Minibinder variants against a type I restriction modification specificity protein

The target is a bacterial type I restriction modification DNA specificity domain-containing protein: MAKTIFKEMFPNVNEGTDEIGSYIKNYDRNRKPLSKKQRSQIPGKYRYIGATSVNDYINKYNFDGIYLLLGEDGTVQDQNGFPILQYIHGRFWPNNHAHVLQGKNVSTEWLYLFFLQRNIKGIVTGAVQKKISQRNLNSLTIKAPDDCELTRFDSRMKPIFSKIRSLEDENIILSKLKQELLEHYF

The starting minibinder is: DVEKLLKYFEKKIRMLKEAKAKAFLEEAKPEVKALPPEEREEFIIRFIKILEQIRAENADLINIIDFQ

Computed backbone of the complex, before any changes:
């Protein structure tokens, strides 16, 4: 649904000469990676998030809000050349293997849906260790979205992404219940 | 007995938020512990399958909402 609406409203978004970097807030300089030893000393309830998944749980966080994580090094693309993306909400602590992004003059949800449909194989560098640099990420060309269409898009997306976040929160709760059952009865 | 208990717990979990779900589990522990060991193991295994089914349903909805 969300992806289809994005394609209908922005059918030529992959074409044009504007750079996506004008629509990205990058928070990579606010990342503070922690070693396994450091994390073992501060266990807790907040997600410590790597390039592809939650790696650990710690007792503090340095981000709170809606963010987009995009794989920076290691595993940076899927089998078809699309980026490794994580739509994250709430409190968390990212490592240094994913770019930490929000939308600038576009919503973070718009930016997420854009990257979901954008092949990025052409900006991946490195032979053995694959990487997507900030510079190469920012250089992807787009057709600049119209402000009126962005407002219409965000209004349609608000209830959709509110439901997505609610379902994600519920699954977190169910995972904790499963863990408690396993620890107390097996 | 186990079937009735499983249906009750599934209904409650589908209706509960995090704080209420944890409180509900604590309140239900005595009934689970009262089961014979074999029935208690059966209950836990089947209840975990119900939790995984609900998580899979939520993941499918997210995928439909996101990609459909």
């Amino acid at each position: 649904m969300a992806k289809t609406i994005f394609k209908e409203m922005f059918p030529n978004v992959n074409e044009g000469t504007d750079e996506i970097g004008s629509y990205i807030k990058n928070y990579d300089r606010n990342r503070k990676p922690l070693s396994k030893k450091q994390r073992s000393q501060i266990p807790g309830k907040y997600r410590y998030i790597g390039a592809t998944s939650v790696n650990d749980y710690i007792n503090k966080y340095n981000f709170d809000g809606i963010y987009l994580l995009l794989g920076e090094d290691g595993t940076v693309q899927d089998q078809n050349g699309f980026p490794i993306l994580q739509y994250i909400h709430g409190r968390f602590w990212p490592n240094n293997h994913a770019h930490v992004l929000q939308g600038k003059n576009v919503s973070t949800e718009w930016l997420y849906l854009f990257f979901l449909q954008r092949n990025i194989k052409g900006i991946v560098t490195g032979a053995v260790q694959k990487k997507i640099s900030q510079r190469n990420l920012n250089s992807l060309t787009i057709k600049a979205p119209d402000d009126c269409e962005l407002t219409r898009f965000d209004s349609r997306m608000k209830p959709i992404f509110s439901k997505i976040r609610s379902l994600e929160d519920e699954n977190i709760i169910l995972s904790k219940l499963k863990q408690e059952l396993l620890e107390h009865y097996f | 007995d186990v079937e009735k208990l499983l249906k009750y717990f599934e209904k409650k979990i589908r209706m509960l938020k995090e704080a209420k779900a944890k409180a509900f589990l604590e309140e239900a522990k005595p009934e689970v512990k009262a089961l014979p060991p074999e029935e208690r193991e059966e209950f836990i295994i089947r209840f975990i399958k119900i939790l995984e089914q609900i998580r899979a349903e939520n993941a499918d909805l997210i995928n439909i909402i996101d990609f459909q």

All structures and outcomes here are computed predictions, and none is an experimental measurement.

The first step is Arg40→Tyr + Ile62→Trp vs. the parent sequence, here the starting binder: weaker predicted binding. Arg40 only grazes target Tyr185, while Ile62 rests on target Leu167. The variant cannot be placed reliably, so crowding by the tryptophan is only a guess.

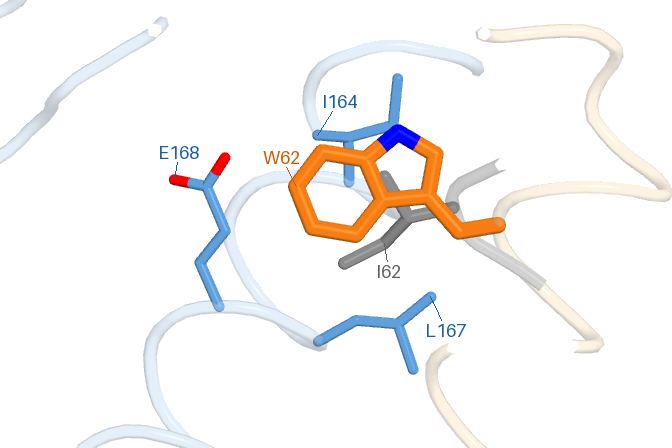
Ile62→Trp, with the old side chain in gray, the new one in orange, and target Ile164, Leu167 and Glu168 in blue. The close-ups each come from a single predicted structure, whose polar contacts are dashed; the text follows the consensus of the predictions, so the two can differ.

Glu18→Tyr + Leu51→Trp, compared with the parent sequence, is predicted to reduce affinity sharply. In the parent, Glu18 lies against target Ile173, and Leu51, in the binder's third helix, against target Leu177 and Lys178. No dependable complex emerges. An indole may be too large for the leucine's place, but either mutation could be responsible.

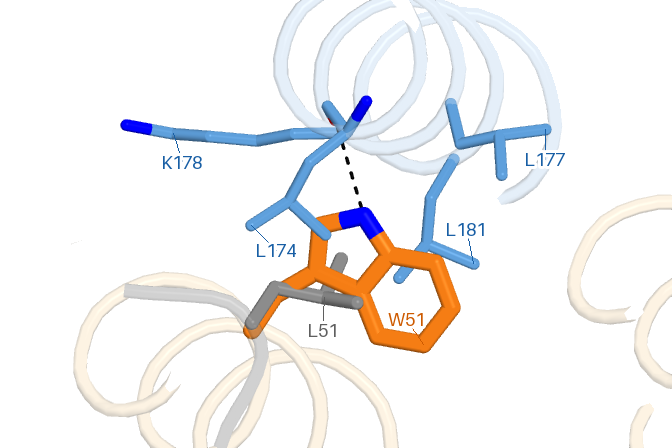
Leu51→Trp beside target Leu174, Leu177, Lys178 and Leu181.

If Lys17→Leu + Leu51→Gly is introduced, binding is expected to weaken greatly. The binder's loop residue Lys17 hardly reaches target Ile173, whereas glycine at 51 removes a packed side chain and tends to loosen a helix. That makes glycine the likelier culprit, though the mutations are not separated and the binding mode is uncertain.

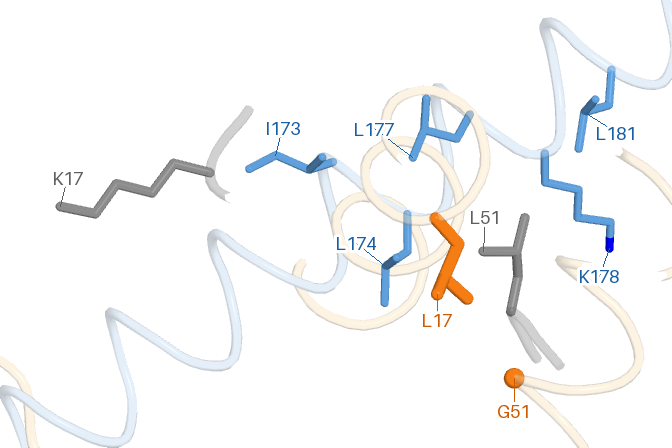
Leu51→Gly and Lys17→Leu, laid onto the parent's pose, with target Ile173, Leu177 and Lys178.

Leu25→Met + Ile48→Val vs. the parent sequence: equivalent predicted binding. Met25, in the second helix, keeps target Leu177 and trades Glu180 for Phe186. Val48 retains target Lys178 and Leu182 and adds Leu181. This patch seems to accept modest reshaping of its hydrophobic partners, but the parent stays unchanged.

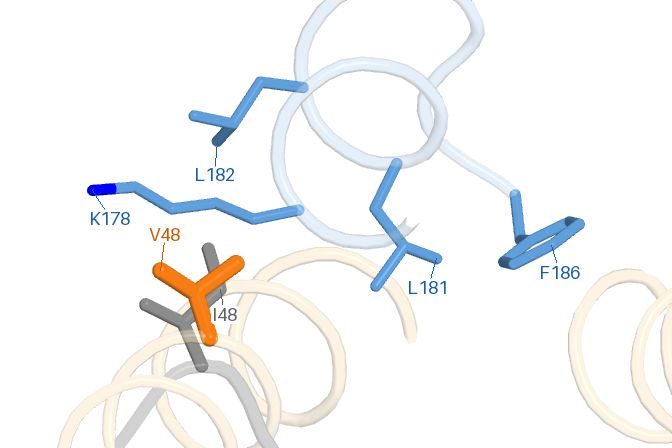
Ile48→Val with target Lys178, Leu181, Leu182 and Phe186.

Val32→Phe + Gln68→Leu is predicted to lower affinity relative to the parent sequence. Val32 normally touches target Tyr185, and the terminal Gln68 forms a backbone hydrogen bond with target Met1, which leucine could in principle keep. Without a trustworthy model of the variant, the contacts leave the loss unexplained.

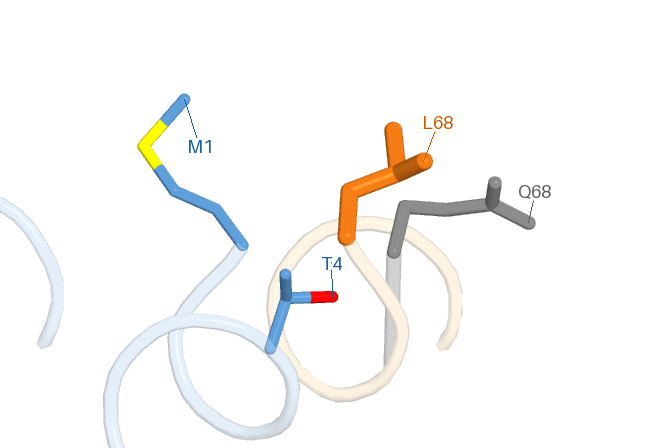
Gln68→Leu near target Met1 and Thr4.

If Leu51→Arg is introduced alone, modelled binding falls far below the parent's. No reliable arrangement is found, but the mutation would put a positive charge among the target's leucines and beside its Lys178. Taken with the tryptophan and glycine variants, this suggests that binder position 51 needs a medium-sized hydrophobic side chain.

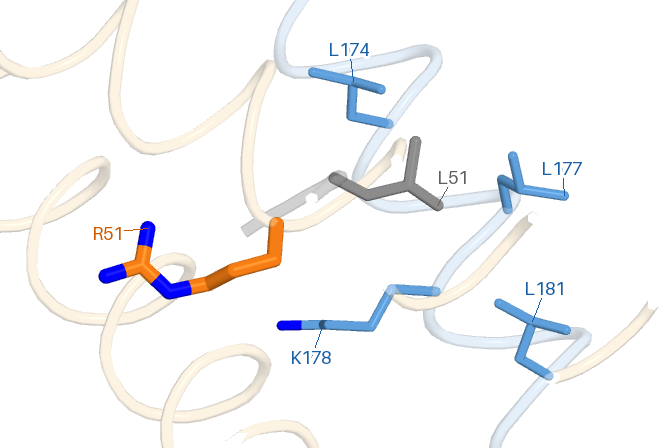
Leu51→Arg among target Leu174, Leu177, Lys178 and Leu181.

Asp66→Ala vs. the parent sequence: much stronger predicted binding. Asp66 touches and hydrogen-bonds to target Tyr112. Alanine gives that up, keeps the backbone bond to target Lys3 and adds one to target Ala2. The target is largely hydrophobic here, so burying a carboxylate probably costs more than its hydrogen bond repays. This variant becomes the parent.

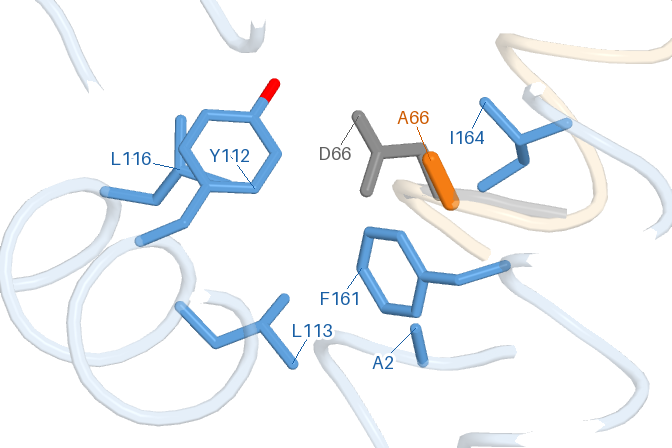
Asp66→Ala with target Ala2, Tyr112, Leu113, Leu116, Phe161 and Ile164.

Ile65→Leu, compared with the new parent sequence, is predicted to preserve affinity. Both residues bond through the backbone to target Met1 and Ala2 and lie against target Lys163 and Ile164. Leucine also reaches target Ile160, while binder Ala66 loses its bond to target Ala2. The exchange looks even and is not kept.

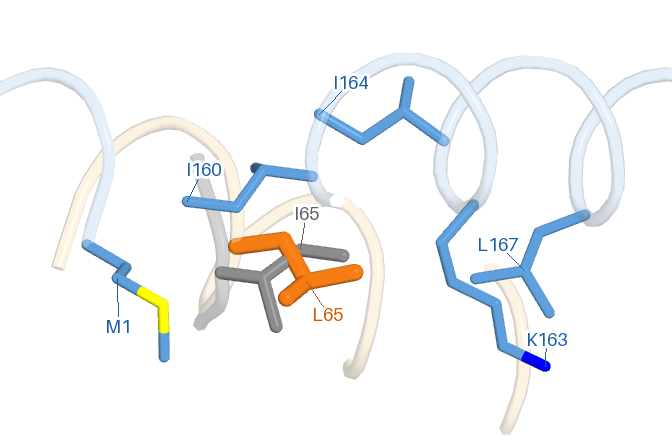
Ile65→Leu beside target Met1, Ile160, Lys163 and Ile164.

If Lys29→Tyr + Ile44→Val is introduced, binding is expected to stay about the same. Binder position 29 leaves target Tyr185 to touch His184 and hydrogen-bond to Glu180. The shorter Val44 holds target Tyr185 but loses Phe186. These changes may cancel, or may each matter little, and the parent stands.

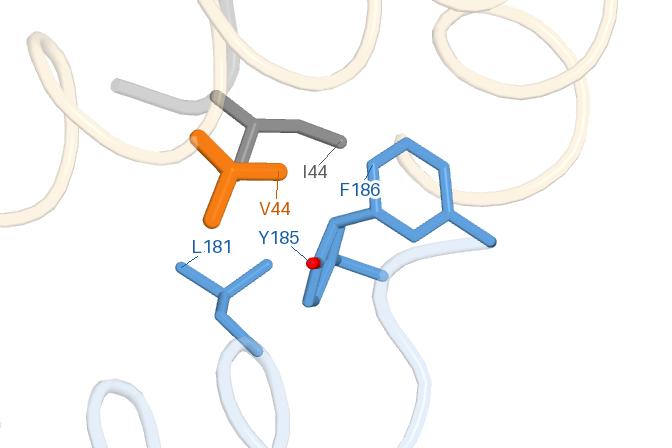
Ile44→Val with target Leu181, Tyr185 and Phe186.

Ile13→Val + Asn58→Asp vs. the parent sequence: weaker predicted binding. Valine, in the binder's first helix, loses most of isoleucine's contact with target Leu174 and Leu177. Asp58 stays on target Leu167, but loses the hydrogen bond to Asn171 and sits close to the negatively charged Glu170. Repulsion is a plausible cause, although this step does not isolate it.

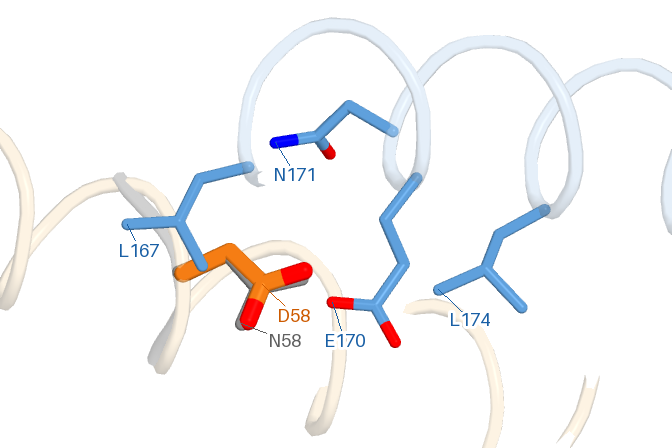
Asn58→Asp near target Leu167, Glu170 and Asn171.

Asn58→Arg + Ile65→Trp, set against the parent sequence, is predicted to reduce affinity. Arg58 gains a salt bridge with target Glu170 but gives up the hydrogen bond to target Asn171. Trp65 keeps the old contacts and adds packing against target Met1 and Ile160. Both replacements of binder Asn58 lose the same bond, hinting that the amide matters, though tryptophan's bulk could also contribute.

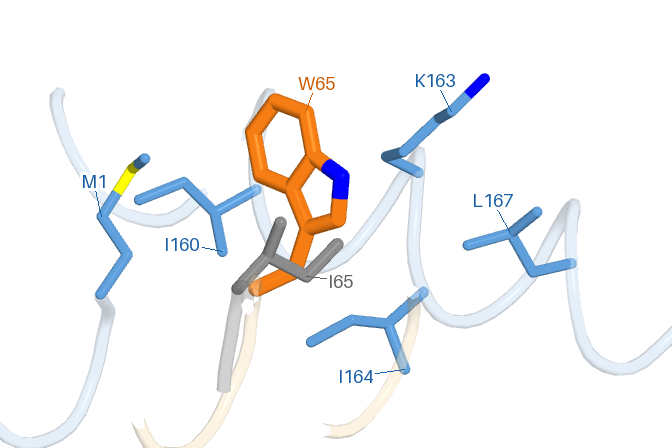
Ile65→Trp with target Met1, Ile160, Lys163 and Ile164.

If Ile44→Trp is introduced, predicted binding stays level with the parent's. The indole keeps target Tyr185 and Phe186 and extends to Leu181, but it is not carried forward. Since the valine variant also holds level, binder position 44 appears to have room for hydrophobic side chains of quite different sizes.

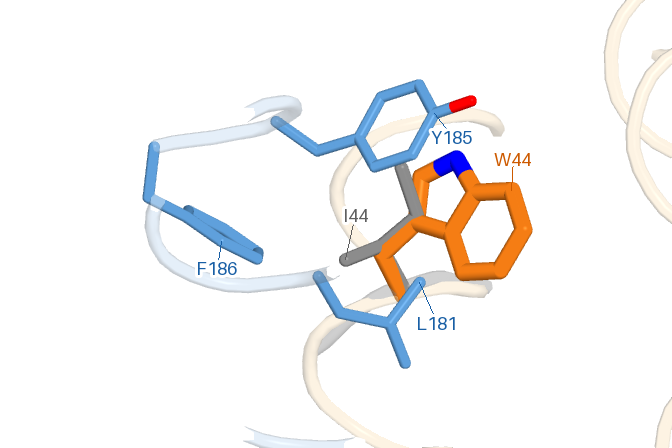
Ile44→Trp beside target Leu181, Tyr185 and Phe186.

Ile45→Thr + Phe67→Asn vs. the parent sequence: equivalent in the prediction. Ile45 has no consistent partner on the target, and threonine only brushes its Phe186. Asn67 meets target Leu116 as phenylalanine does. Neither hydrophobic side chain seems essential, and the parent is retained.

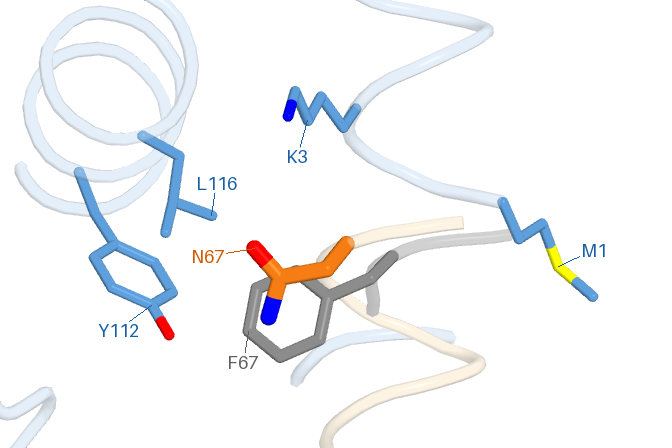
Phe67→Asn with target Met1, Lys3, Tyr112 and Leu116.

Phe67→Asn alone, compared with the parent sequence, is predicted to preserve affinity. Contact with target Leu116 again survives, so the threonine of the previous step is probably not masking a penalty. Binder Ala66 loses its bond to target Ala2 without evident cost, which argues against that bond explaining alanine's benefit. The parent keeps Phe67.

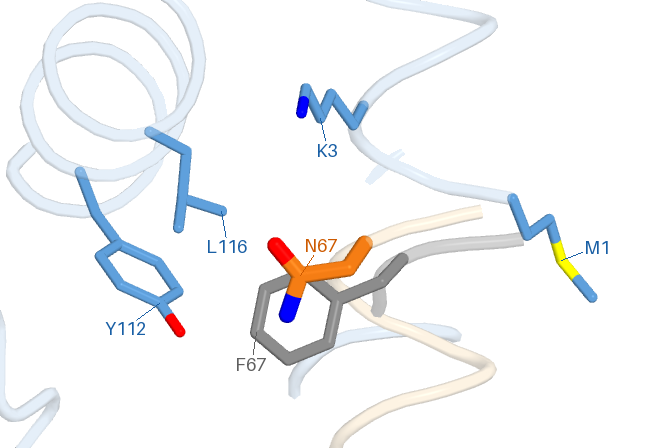
Phe67→Asn as a single mutation, near target Lys3, Tyr112 and Leu116.

If Ile13→Ala + Arg55→Met is introduced, binding is expected to improve. Met55 keeps arginine's backbone hydrogen bond to target Asn171 and its packing against Asn171 and Leu174, and now touches Ser175 without hydrogen-bonding to it. It also removes a positive charge near target Lys178, which may relieve repulsion. Ala13 largely withdraws from target Leu174 and Leu177, while binder Leu16 settles onto target Ile173. The credit belongs to the pair, and both enter the parent sequence.

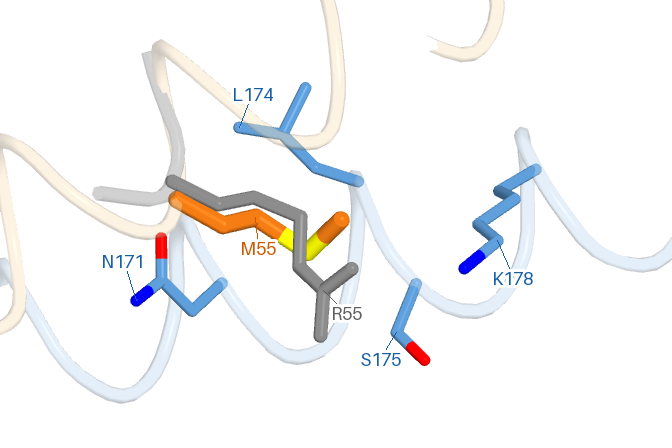
Arg55→Met with target Asn171, Leu174, Ser175 and Lys178.

Met15→Gly + Ile65→Leu vs. this parent sequence: much stronger predicted binding. Met15, in a binder loop, makes no lasting contact, whereas Gly15 forms a backbone hydrogen bond to target Glu170, and binder Lys17 gains a hydrogen bond to target Ser166. Leu65 keeps its backbone bonds and adds packing against target Met1 and Lys163. Glycine may let the loop bend toward the target. Leucine's neutral result alone fits that reading, but it comes from a different parent. Both mutations are kept.

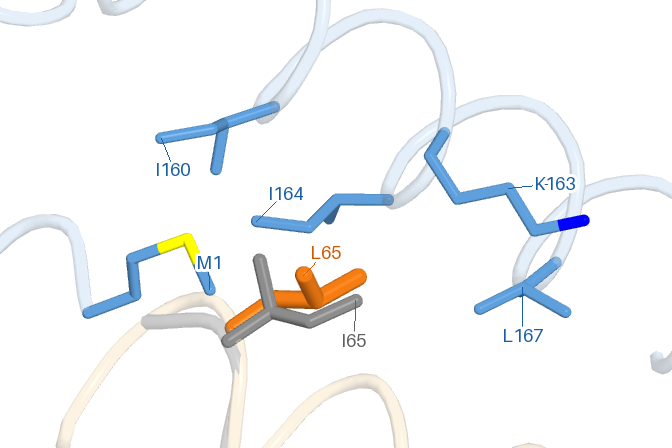
Ile65→Leu among target Met1, Ile160, Lys163, Ile164 and Leu167.

Glu18→Tyr + Phe24→His, compared with the parent sequence, is predicted to reduce affinity severely. Tyr18 keeps target Ile173 and reaches Leu177, but His24 loses phenylalanine's hold on that leucine. Binder Leu16 and Lys17 also let go of target Ile173 and Ser166, suggesting a disturbed loop. Both Tyr18 variants fare badly, yet each carries another mutation, so tyrosine's share is unresolved.

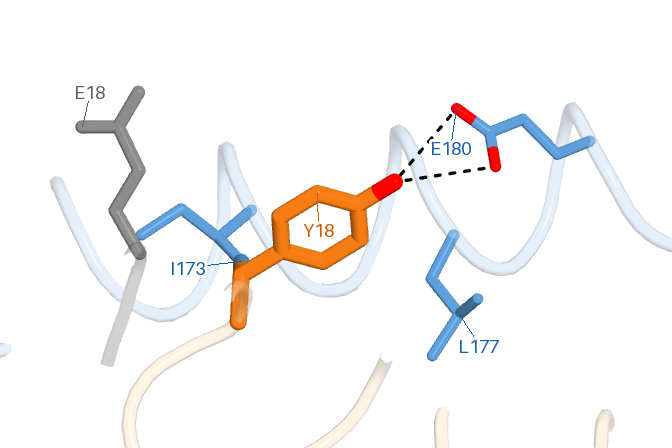
Glu18→Tyr, with the old binder laid onto the new pose, near target Ile173, Leu177 and Glu180.

The best design carries Ile13→Ala + Met15→Gly + Arg55→Met + Ile65→Leu + Asp66→Ala. Its interface is modelled with confidence, and it is predicted to bind far more strongly than the starting binder.

Its sequence is: DVEKLLKYFEKKARGLKEAKAKAFLEEAKPEVKALPPEEREEFIIRFIKILEQIMAENADLINILAFQ

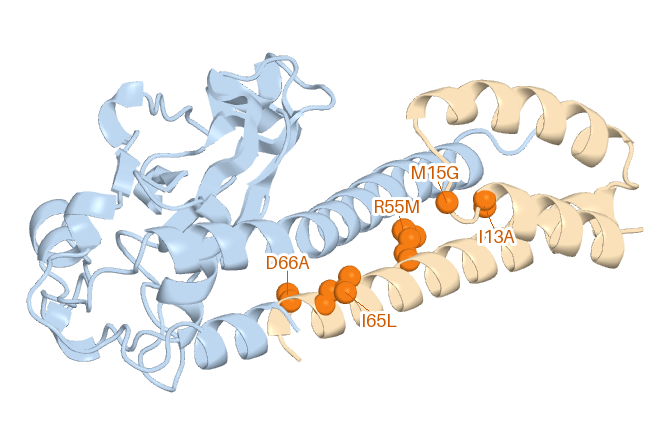
The final complex, with the target in pale blue, the binder in pale orange and the side chains that differ from the start as orange spheres.

The predictions favor a binder that lays a hydrophobic helical face along the target from Ile160 to Tyr185. Binder Leu51 is the clearest requirement, flanked by Phe47, Ile48 and Ile54, with Phe24 and Leu25 helping to cover target Leu177. Farther along, the best design uses aliphatic side chains at 61, 62 and 65, an uncharged methionine at 55, and an amide at 58 that hydrogen-bonds to target Glu170 and Asn171. The binder's tail pairs through its backbone with the target's first residues and does much better with a small, nonpolar alanine at 66. A flexible loop around binder Gly15, reaching target Ser166, Glu170 and Ile173, also seems to help, while binder positions 44 and 67 are forgiving.

The predictions most clearly disfavor arginine at binder position 51 and aspartate at 66, both charges in hydrophobic surroundings. Less certainly, because the evidence comes from paired mutations, they argue against like charges beside target Glu170 or Lys178, glycine at binder position 51, tryptophan at 51, 62 or 65, and changes that pull the binder's loop or Phe24 away from the target.